# Nanobody variants against a Myxococcota YbjN domain-containing protein

The target is a YbjN domain-containing protein from Myxococcota, possibly a single domain of it.

Target sequence: MPMRSEKDVEAYLGRLGRRFDTVDVQGAGTSTTFVLRSDKTQAAVAVRVDAPLVVARVDIGEAKSNEPLKLFRLLLEANAGSLIHTSFGLEGDHIVLSAALELENLDFNEFEAVLDEIDLTLAREVPKLRELTQPS

Starting nanobody, numbered sequentially along the chain: QLQLVESGGGLVQPGGSLRLSCAASGFDFVFYTMAWVRQPHGKGLEYIAQIAGGSGFIYYSDSVKGRFTISRDNAKNTLYLQMNSLKPEDTAMYYCAKSGQYLGGGPSYKGQGTQVTVSS

The predicted pose of the binder on its target:
């Protein structure tokens, strides 16, 4: 069985030509976070290696809306329809887009597919989300 | 439990400087965009600076650009605002906030705030 580590994830980011900062989180010990730039935007995508998982996450923004039921319906319909590797969720009052991958068997094509879906999803869905979350 | 605790405010003369700090706990600090927002007495909140988890993704409002510097120390879960060339119109309650990268509006969570008063 192949064994994977944060070094393998870093190498995958290198193969993709992604620029990133490496951040060690206080109290995390063995946890490494790569903060990378989205190809489509200047927003940060966090890739955390926290064995046995690799978690890719994007903080979209506050789920503040005059039409919260319409906003949540859009998120749920995206999850059920177009999203394969990722999902929208709420963390506190924030909308996030995330994927969790198993570190041990992670290959390059799986990792690439997740990051590609993130980029495409942000380009497709953020404009719709902005419309529903703008202050009235 | 989520906490944001601001400090470093006070009374300062025009042209002076202050450094604000925000101690964060109870959430994955490096993941979130962090912001400073301010509220002058009797007015709404104004986002003045924000910084994503990586140090290269910084935005300033036009009102503070060139005078204020936002920074973060992800190892210490601490957000900073260096405020130089202070003006009377900078007088406000300053809040540390958890913010988003794409969506506008006020923060879902902010601390208790620290008062900055710029007066002769």
């Amino acid at each position: 069985m192949p064994m994977r580590s944060e070094k393998d994830v870093e190498a995958y980011l290198g193969r993709l030509g992604r620029r990133f900062d490496t951040v060690d989180v206080q109290g995390a010990g063995t946890s490494t976070t790569f903060v990378l730039r989205s190809d489509k935007t200047q927003a940060a995508v966090a890739v955390r290696v926290d064995a046995p998982l690799v978690v890719a996450r994007v903080d979209i923004g506050e789920a503040k809306s005059n039409e919260p039921l319409k906003l949540f319906r859009l998120l749920l319909e995206a999850n059920a329809g177009s999203l394969i590797h990722t999902s929208f969720g709420l963390e506190g009052d924030h909308i996030v887009l995330s994927a969790a991958l198993e570190l041990e068997n992670l290959d390059f094509n799986e990792f690439e597919a997740v990051l590609d879906e993130i980029d495409l999803t942000l380009a497709r869905e953020v404009p719709k989300l902005r419309e529903l979350t703008q202050p009235s | 439990q989520l906490q944001l605790v601001e400090s470093g405010g006070g009374l300062v003369q025009p042209g002076g400087s202050l450094r604000l700090s925000c101690a964060a706990s109870g959430f994955d600090f490096v993941f979130y965009t962090m912001a400073w927002v301010r509220q002058p007495h009797g007015k709404g909140l104004e986002y003045i600076a924000q910084i994503a988890g990586g140090s290269g993704f910084i935005y300033y409002s036009d009102s503070v650009k060139g005078r204020f510097t936002i920074s973060r120390d992800n190892a210490k879960n601490t957000l900073y605002l260096q405020m130089n060339s202070l003006k009377p119109e900078d007088t406000a309650m300053y809040y540390c906030a958890k913010s988003g990268q794409y969506l506008g509006g006020g923060p879902s969570y902010k601390g208790q705030g620290t008062q900055v008063t710029v007066s002769s």

All structures and binding effects here are computed rather than measured, so they may be mistaken.

## The loops facing target V23, D21 and E62

The first design swaps V to M at position 30 in CDR1, where valine rests against target V23. The model suggests that this leaves affinity far lower than before. No reliable pose emerges, so it is only a guess that methionine is too long for the spot. The starting sequence remains the baseline.

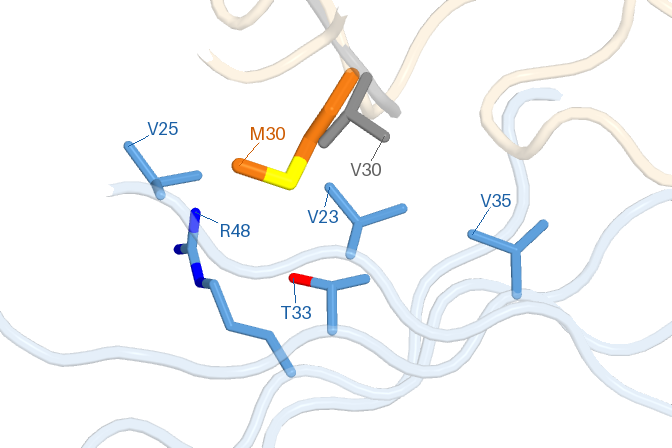
V to M at position 30 near target V23, T33 and R48, with the old side chain gray, the new one orange and target residues blue. Throughout, dashed lines are the polar contacts of just the one model drawn; the discussion ignores those that don't recur across predictions.

Next is S to Y at position 55, a CDR2 serine that only grazes target D21. The swap appears to compromise predicted binding and is dropped. The variant cannot be placed with confidence, so contacts offer no explanation.

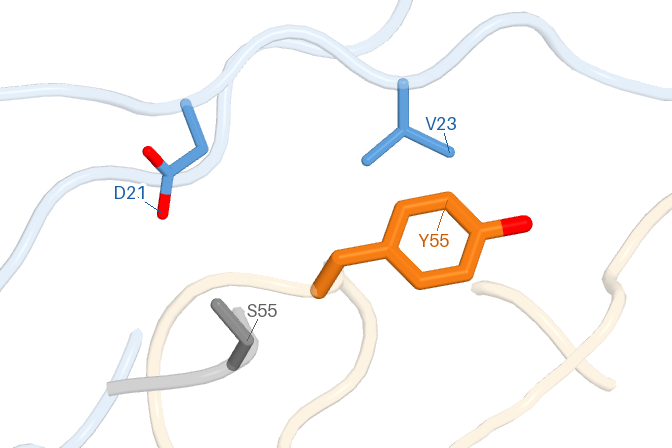
S to Y at position 55, beside target D21 and V23.

S to D at position 108 changes a CDR3 serine that lies against target E62 and hydrogen-bonds to it through its own backbone. According to the structural model, this greatly decreases binding. The pose is uncertain, but repulsion between aspartate and E62 is a plausible cause. Serine stays.

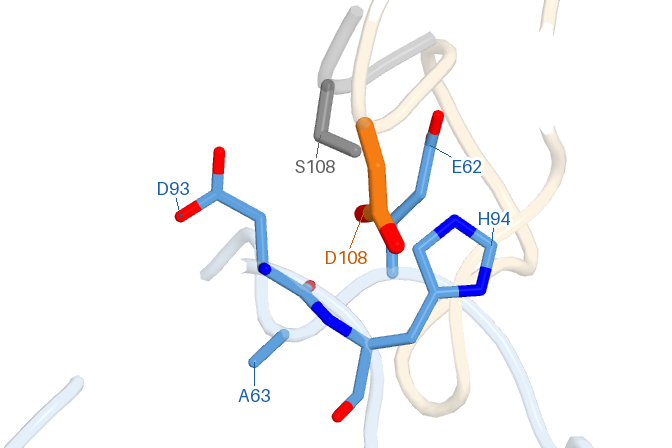
S to D at position 108, overlaid on the earlier pose near target E62 and H94.

## CDR2 and CDR3 along the target's strands and helix

One design combines G to F at position 56 with Y to I at position 102. The glycine has no stable contact. The tyrosine touches target T41, A43, I60, L122 and V126, with a hydrogen bond to T41 and backbone bonds to I60 and R130. When it comes to this pair, predicted binding gets much better, and both swaps enter the baseline.

Binder F56 now covers target R19, F20, D21 and L36, while I102 keeps target A43, I60, V126 and both backbone bonds. Nearby, a backbone bond to target I60 passes from binder Q101 to L103. Added aromatic packing and a neater fit at 102 could both help, but this design cannot separate them.

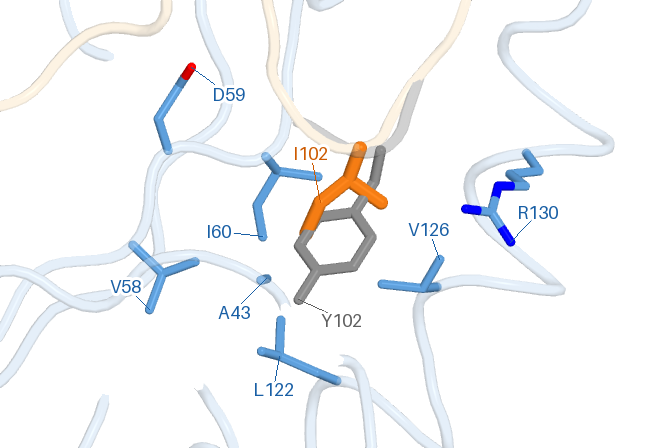
Y to I at position 102, among target A43, I60, L122, V126 and R130.

S to I at position 99 replaces a serine that just brushes target D59 and H94. From what the model says, the swap likely enhances binding, so it carries forward. Isoleucine touches those residues just as lightly, though the backbone of binder F56 gains a hydrogen bond to target R37. The local contacts don't explain the gain; perhaps the branched side chain steadies CDR3.

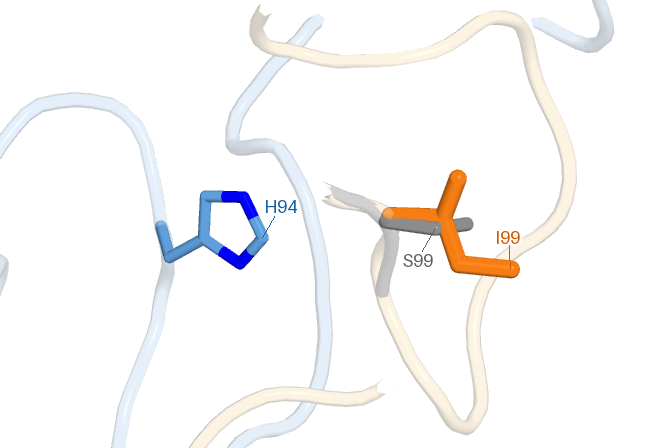
S to I at position 99, next to target H94.

Now take S to G at position 55 with I to Y at position 102. In this baseline the serine's backbone bonds to target D21, and the isoleucine sits against target A43, I60 and V126. The model suggests that the pair leaves affinity much lower. The pose shifts, G55 has no lasting contact, and Y102 merely skims target G92 and D93. Either swap could be responsible, and neither is kept.

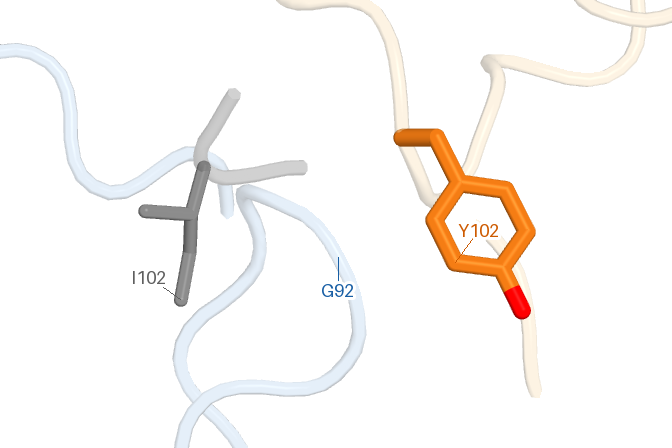
I to Y at position 102 near target G92, with the old binder overlaid on the new pose.

Another pairing is F to G at position 56 with I to L at position 102. The phenylalanine lies across target R19, F20, V35, L36 and R37, and the isoleucine meets target A43, I60 and V126. In the prediction, the pair appears to compromise binding, so the baseline holds. G56 offers only a backbone bond to target D21, while leucine keeps isoleucine's contacts and adds target L122. That makes the missing ring a suspect, though its effect is not isolated.

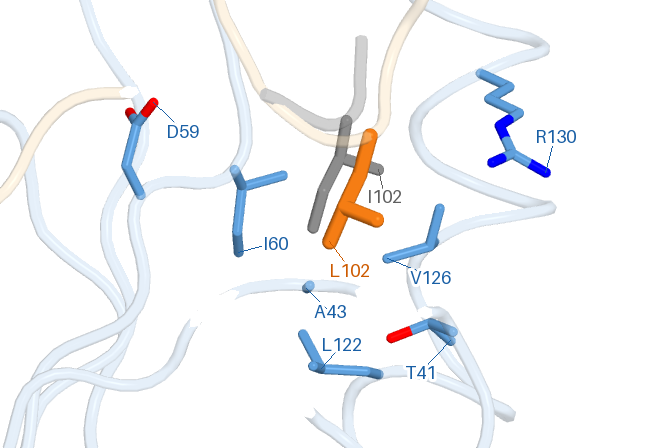
I to L at position 102, among target A43, I60, L122 and V126.

I to Y at position 102 also comes alone, again replacing the side chain against target A43, I60 and V126. According to the structural model, it sharply decreases binding, and isoleucine stays. Tyrosine retains those contacts and adds target L122, but binder F56 and Q101 lose backbone bonds to target R37 and D59, and binder L103 leaves target T133. The larger ring may fit only at its neighbours' expense. This also suggests that isoleucine contributes to the earlier paired gain.

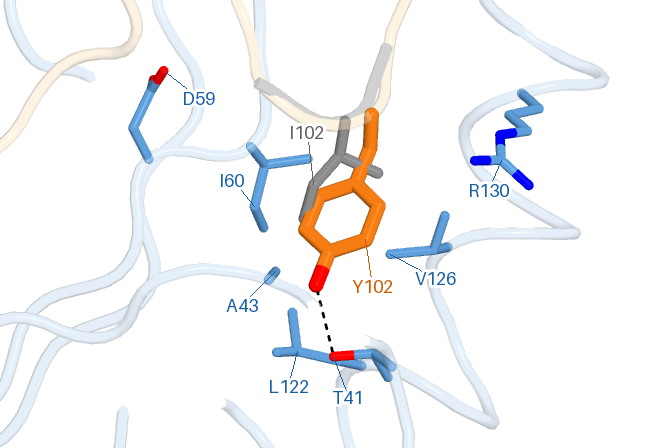
I to Y at position 102, among target T41, A43, I60, L122 and V126.

G to M at position 100 comes with L to H at position 103. The glycine lightly touches target D59, I60, G61 and H94. The leucine pairs its backbone with target I60 and nestles against I60, G61, L129, R130 and T133. With these swaps, modelled binding gets far worse, and both are discarded. There is no dependable pose. Methionine may crowd the loop, or polar histidine may suit leucine's largely hydrophobic site poorly.

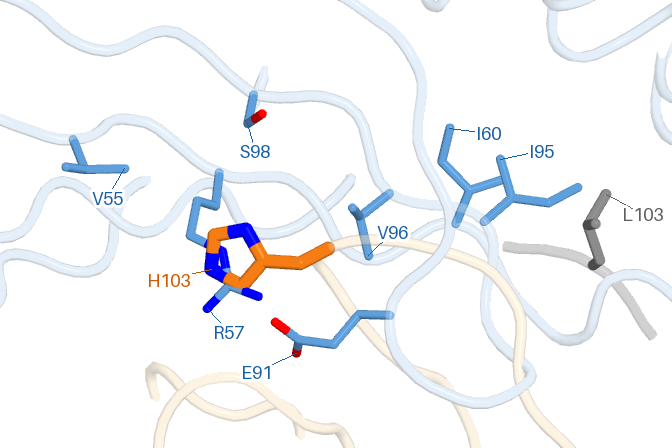
L to H at position 103, overlaid on the earlier pose with target R57, I60, E91 and V96.

## Around target R48, A44 and I60

D to T at position 28 replaces an aspartate that forms salt bridges with target R48 and R57. From what the model says, this likely diminishes binding by a wide margin. Threonine finds no steady partner, and binder F31 loses contact with target V58, D59 and V96. The charge pairing probably helps seat CDR1, and aspartate is retained.

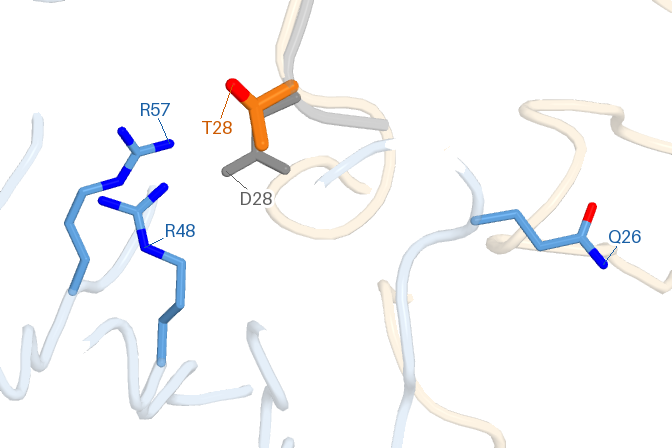
D to T at position 28, facing target R48 and R57.

A to D at position 52 alters an alanine that hardly reaches target A44. The model suggests that this leaves affinity higher than before, and it becomes the baseline. Aspartate now presses against A44 and binder I102 reaches target L122, although binder F56 loses its backbone bond to target R37. No new salt bridge appears, so closer packing is a likelier reason than charge pairing.

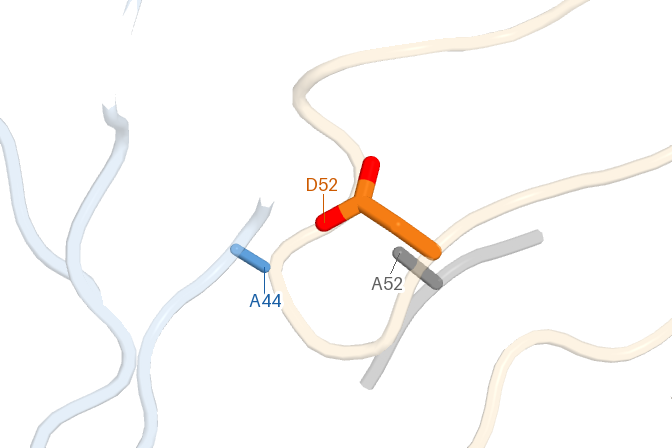
A to D at position 52, beside target A44.

I to D at position 102 changes the side chain now touching target A43, I60, L122 and V126. The swap appears to compromise computed binding severely and is set aside. No trustworthy pose results, but burying a charge among those nonpolar residues would probably be costly.

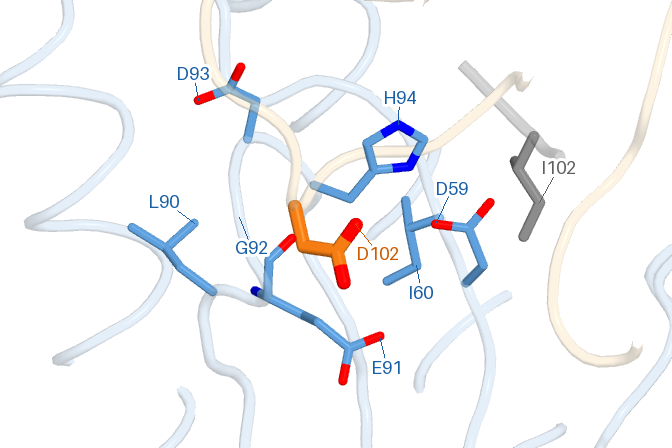
I to D at position 102, overlaid on the earlier pose with target D59, I60, E91 and H94.

## The surface around target D59

Y to G at position 32 removes a ring that leans on target D59 and H94 and hydrogen-bonds to E91. According to the structural model, this greatly decreases binding, so tyrosine stays. Glycine scarcely meets D59. Binder K98 trades target H94 for a salt bridge with D59, while binder Q101 loses its hydrogen bonds to D59. The tyrosine seems to organize its neighbours as well as making its own contacts.

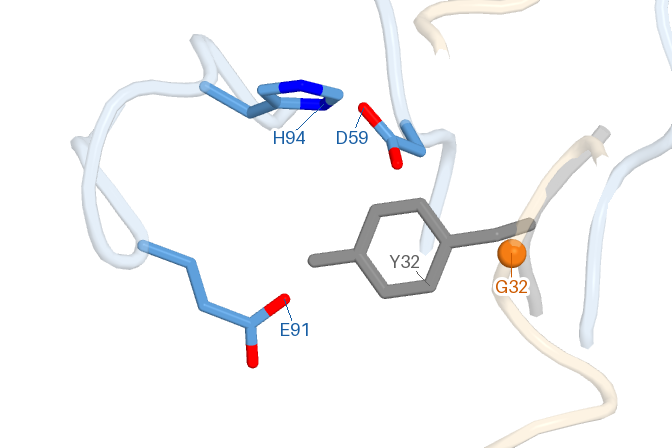
Y to G at position 32, near target D59, E91 and H94.

Q to G at position 101 is paired with L to Q at position 103. Binder Q101 lies against target A43, A44 and D59 and hydrogen-bonds with A44, D59 and I60, while L103 spans target I60, G61, L129, R130 and T133. Here predicted binding gets much worse, and neither swap is kept. Without a credible pose, lost hydrogen bonds, a floppier loop and lost hydrophobic packing all remain possible causes.

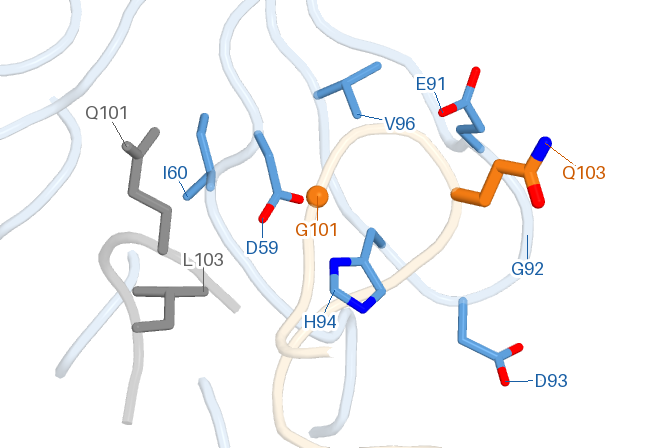
Q to G at position 101 and L to Q at position 103, overlaid on the earlier pose with target D59, I60 and H94.

F to L at position 31 comes with F to R at position 57. Binder F31 contacts target A46, R57, V58, D59 and V96, and binder F57 contacts target R37, Q42 and A43. From what the model says, the pair likely diminishes binding heavily, leaving the baseline unchanged. Leucine misses A46 and V96, arginine keeps only Q42, and binder D52 comes off target A44. Either ring may be needed for coverage, and target R37 may repel the new arginine.

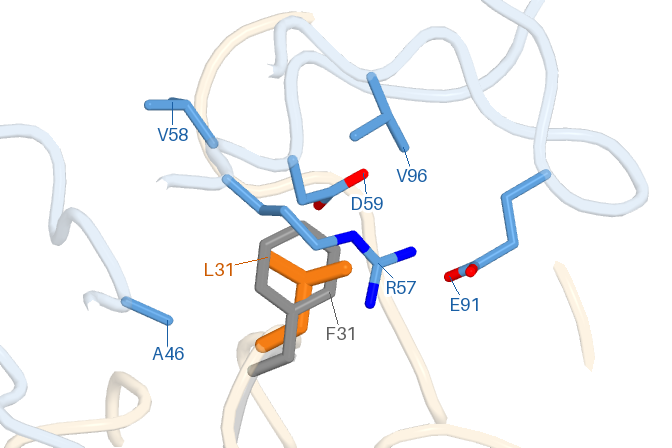
F to L at position 31, among target A46, R57, D59 and V96.

F to D at position 31 changes only the ring that covers target A46, R57, V58, D59 and V96. The model suggests that affinity ends up far lower, so phenylalanine stays. The pose is unresolved, but a short acid would presumably forfeit that packing and sit badly beside target D59.

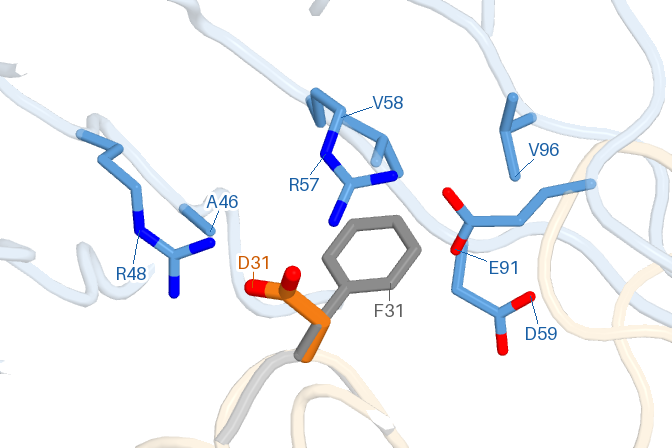
F to D at position 31, overlaid on the earlier pose with target A46, R57, D59 and V96.

## The whole interface

The best design of the series carries A to D at position 52, G to F at position 56, S to I at position 99 and Y to I at position 102. It is predicted to bind far better than the start, with a confidently modelled interface.

Its sequence: QLQLVESGGGLVQPGGSLRLSCAASGFDFVFYTMAWVRQPHGKGLEYIAQIDGGSFFIYYSDSVKGRFTISRDNAKNTLYLQMNSLKPEDTAMYYCAKIGQILGGGPSYKGQGTQVTVSS

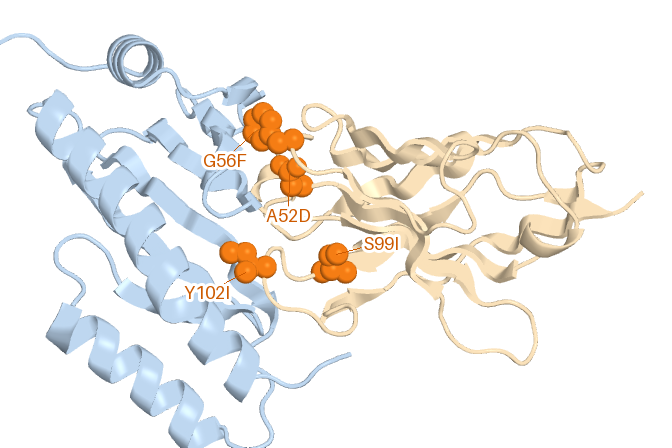
The final complex, with the target pale blue, the binder pale orange and side chains that differ from the start as orange spheres.

The predictions favor a CDR1 with an acid at 28 for target R48 and R57, phenylalanine at 31 over target A46 and V96, and tyrosine at 32 reaching target E91. In CDR2 they favor aspartate at 52 against target A44, plus aromatic rings at 56 and 57 around target R37, though both rings are tested only in paired swaps.

In CDR3 they favor backbone pairing with target I60 and a compact hydrophobic side chain at 102, where isoleucine far outranks tyrosine and aspartate. Isoleucine is also preferred to serine at 99, for unclear reasons. Paired swaps support keeping glycine at 100, hydrogen-bonding glutamine at 101 and leucine at 103.

The predictions disfavor methionine at 30, tyrosine at 55, and aspartate at 31, 102 or 108, where its charge would face nonpolar or acidic parts of the target.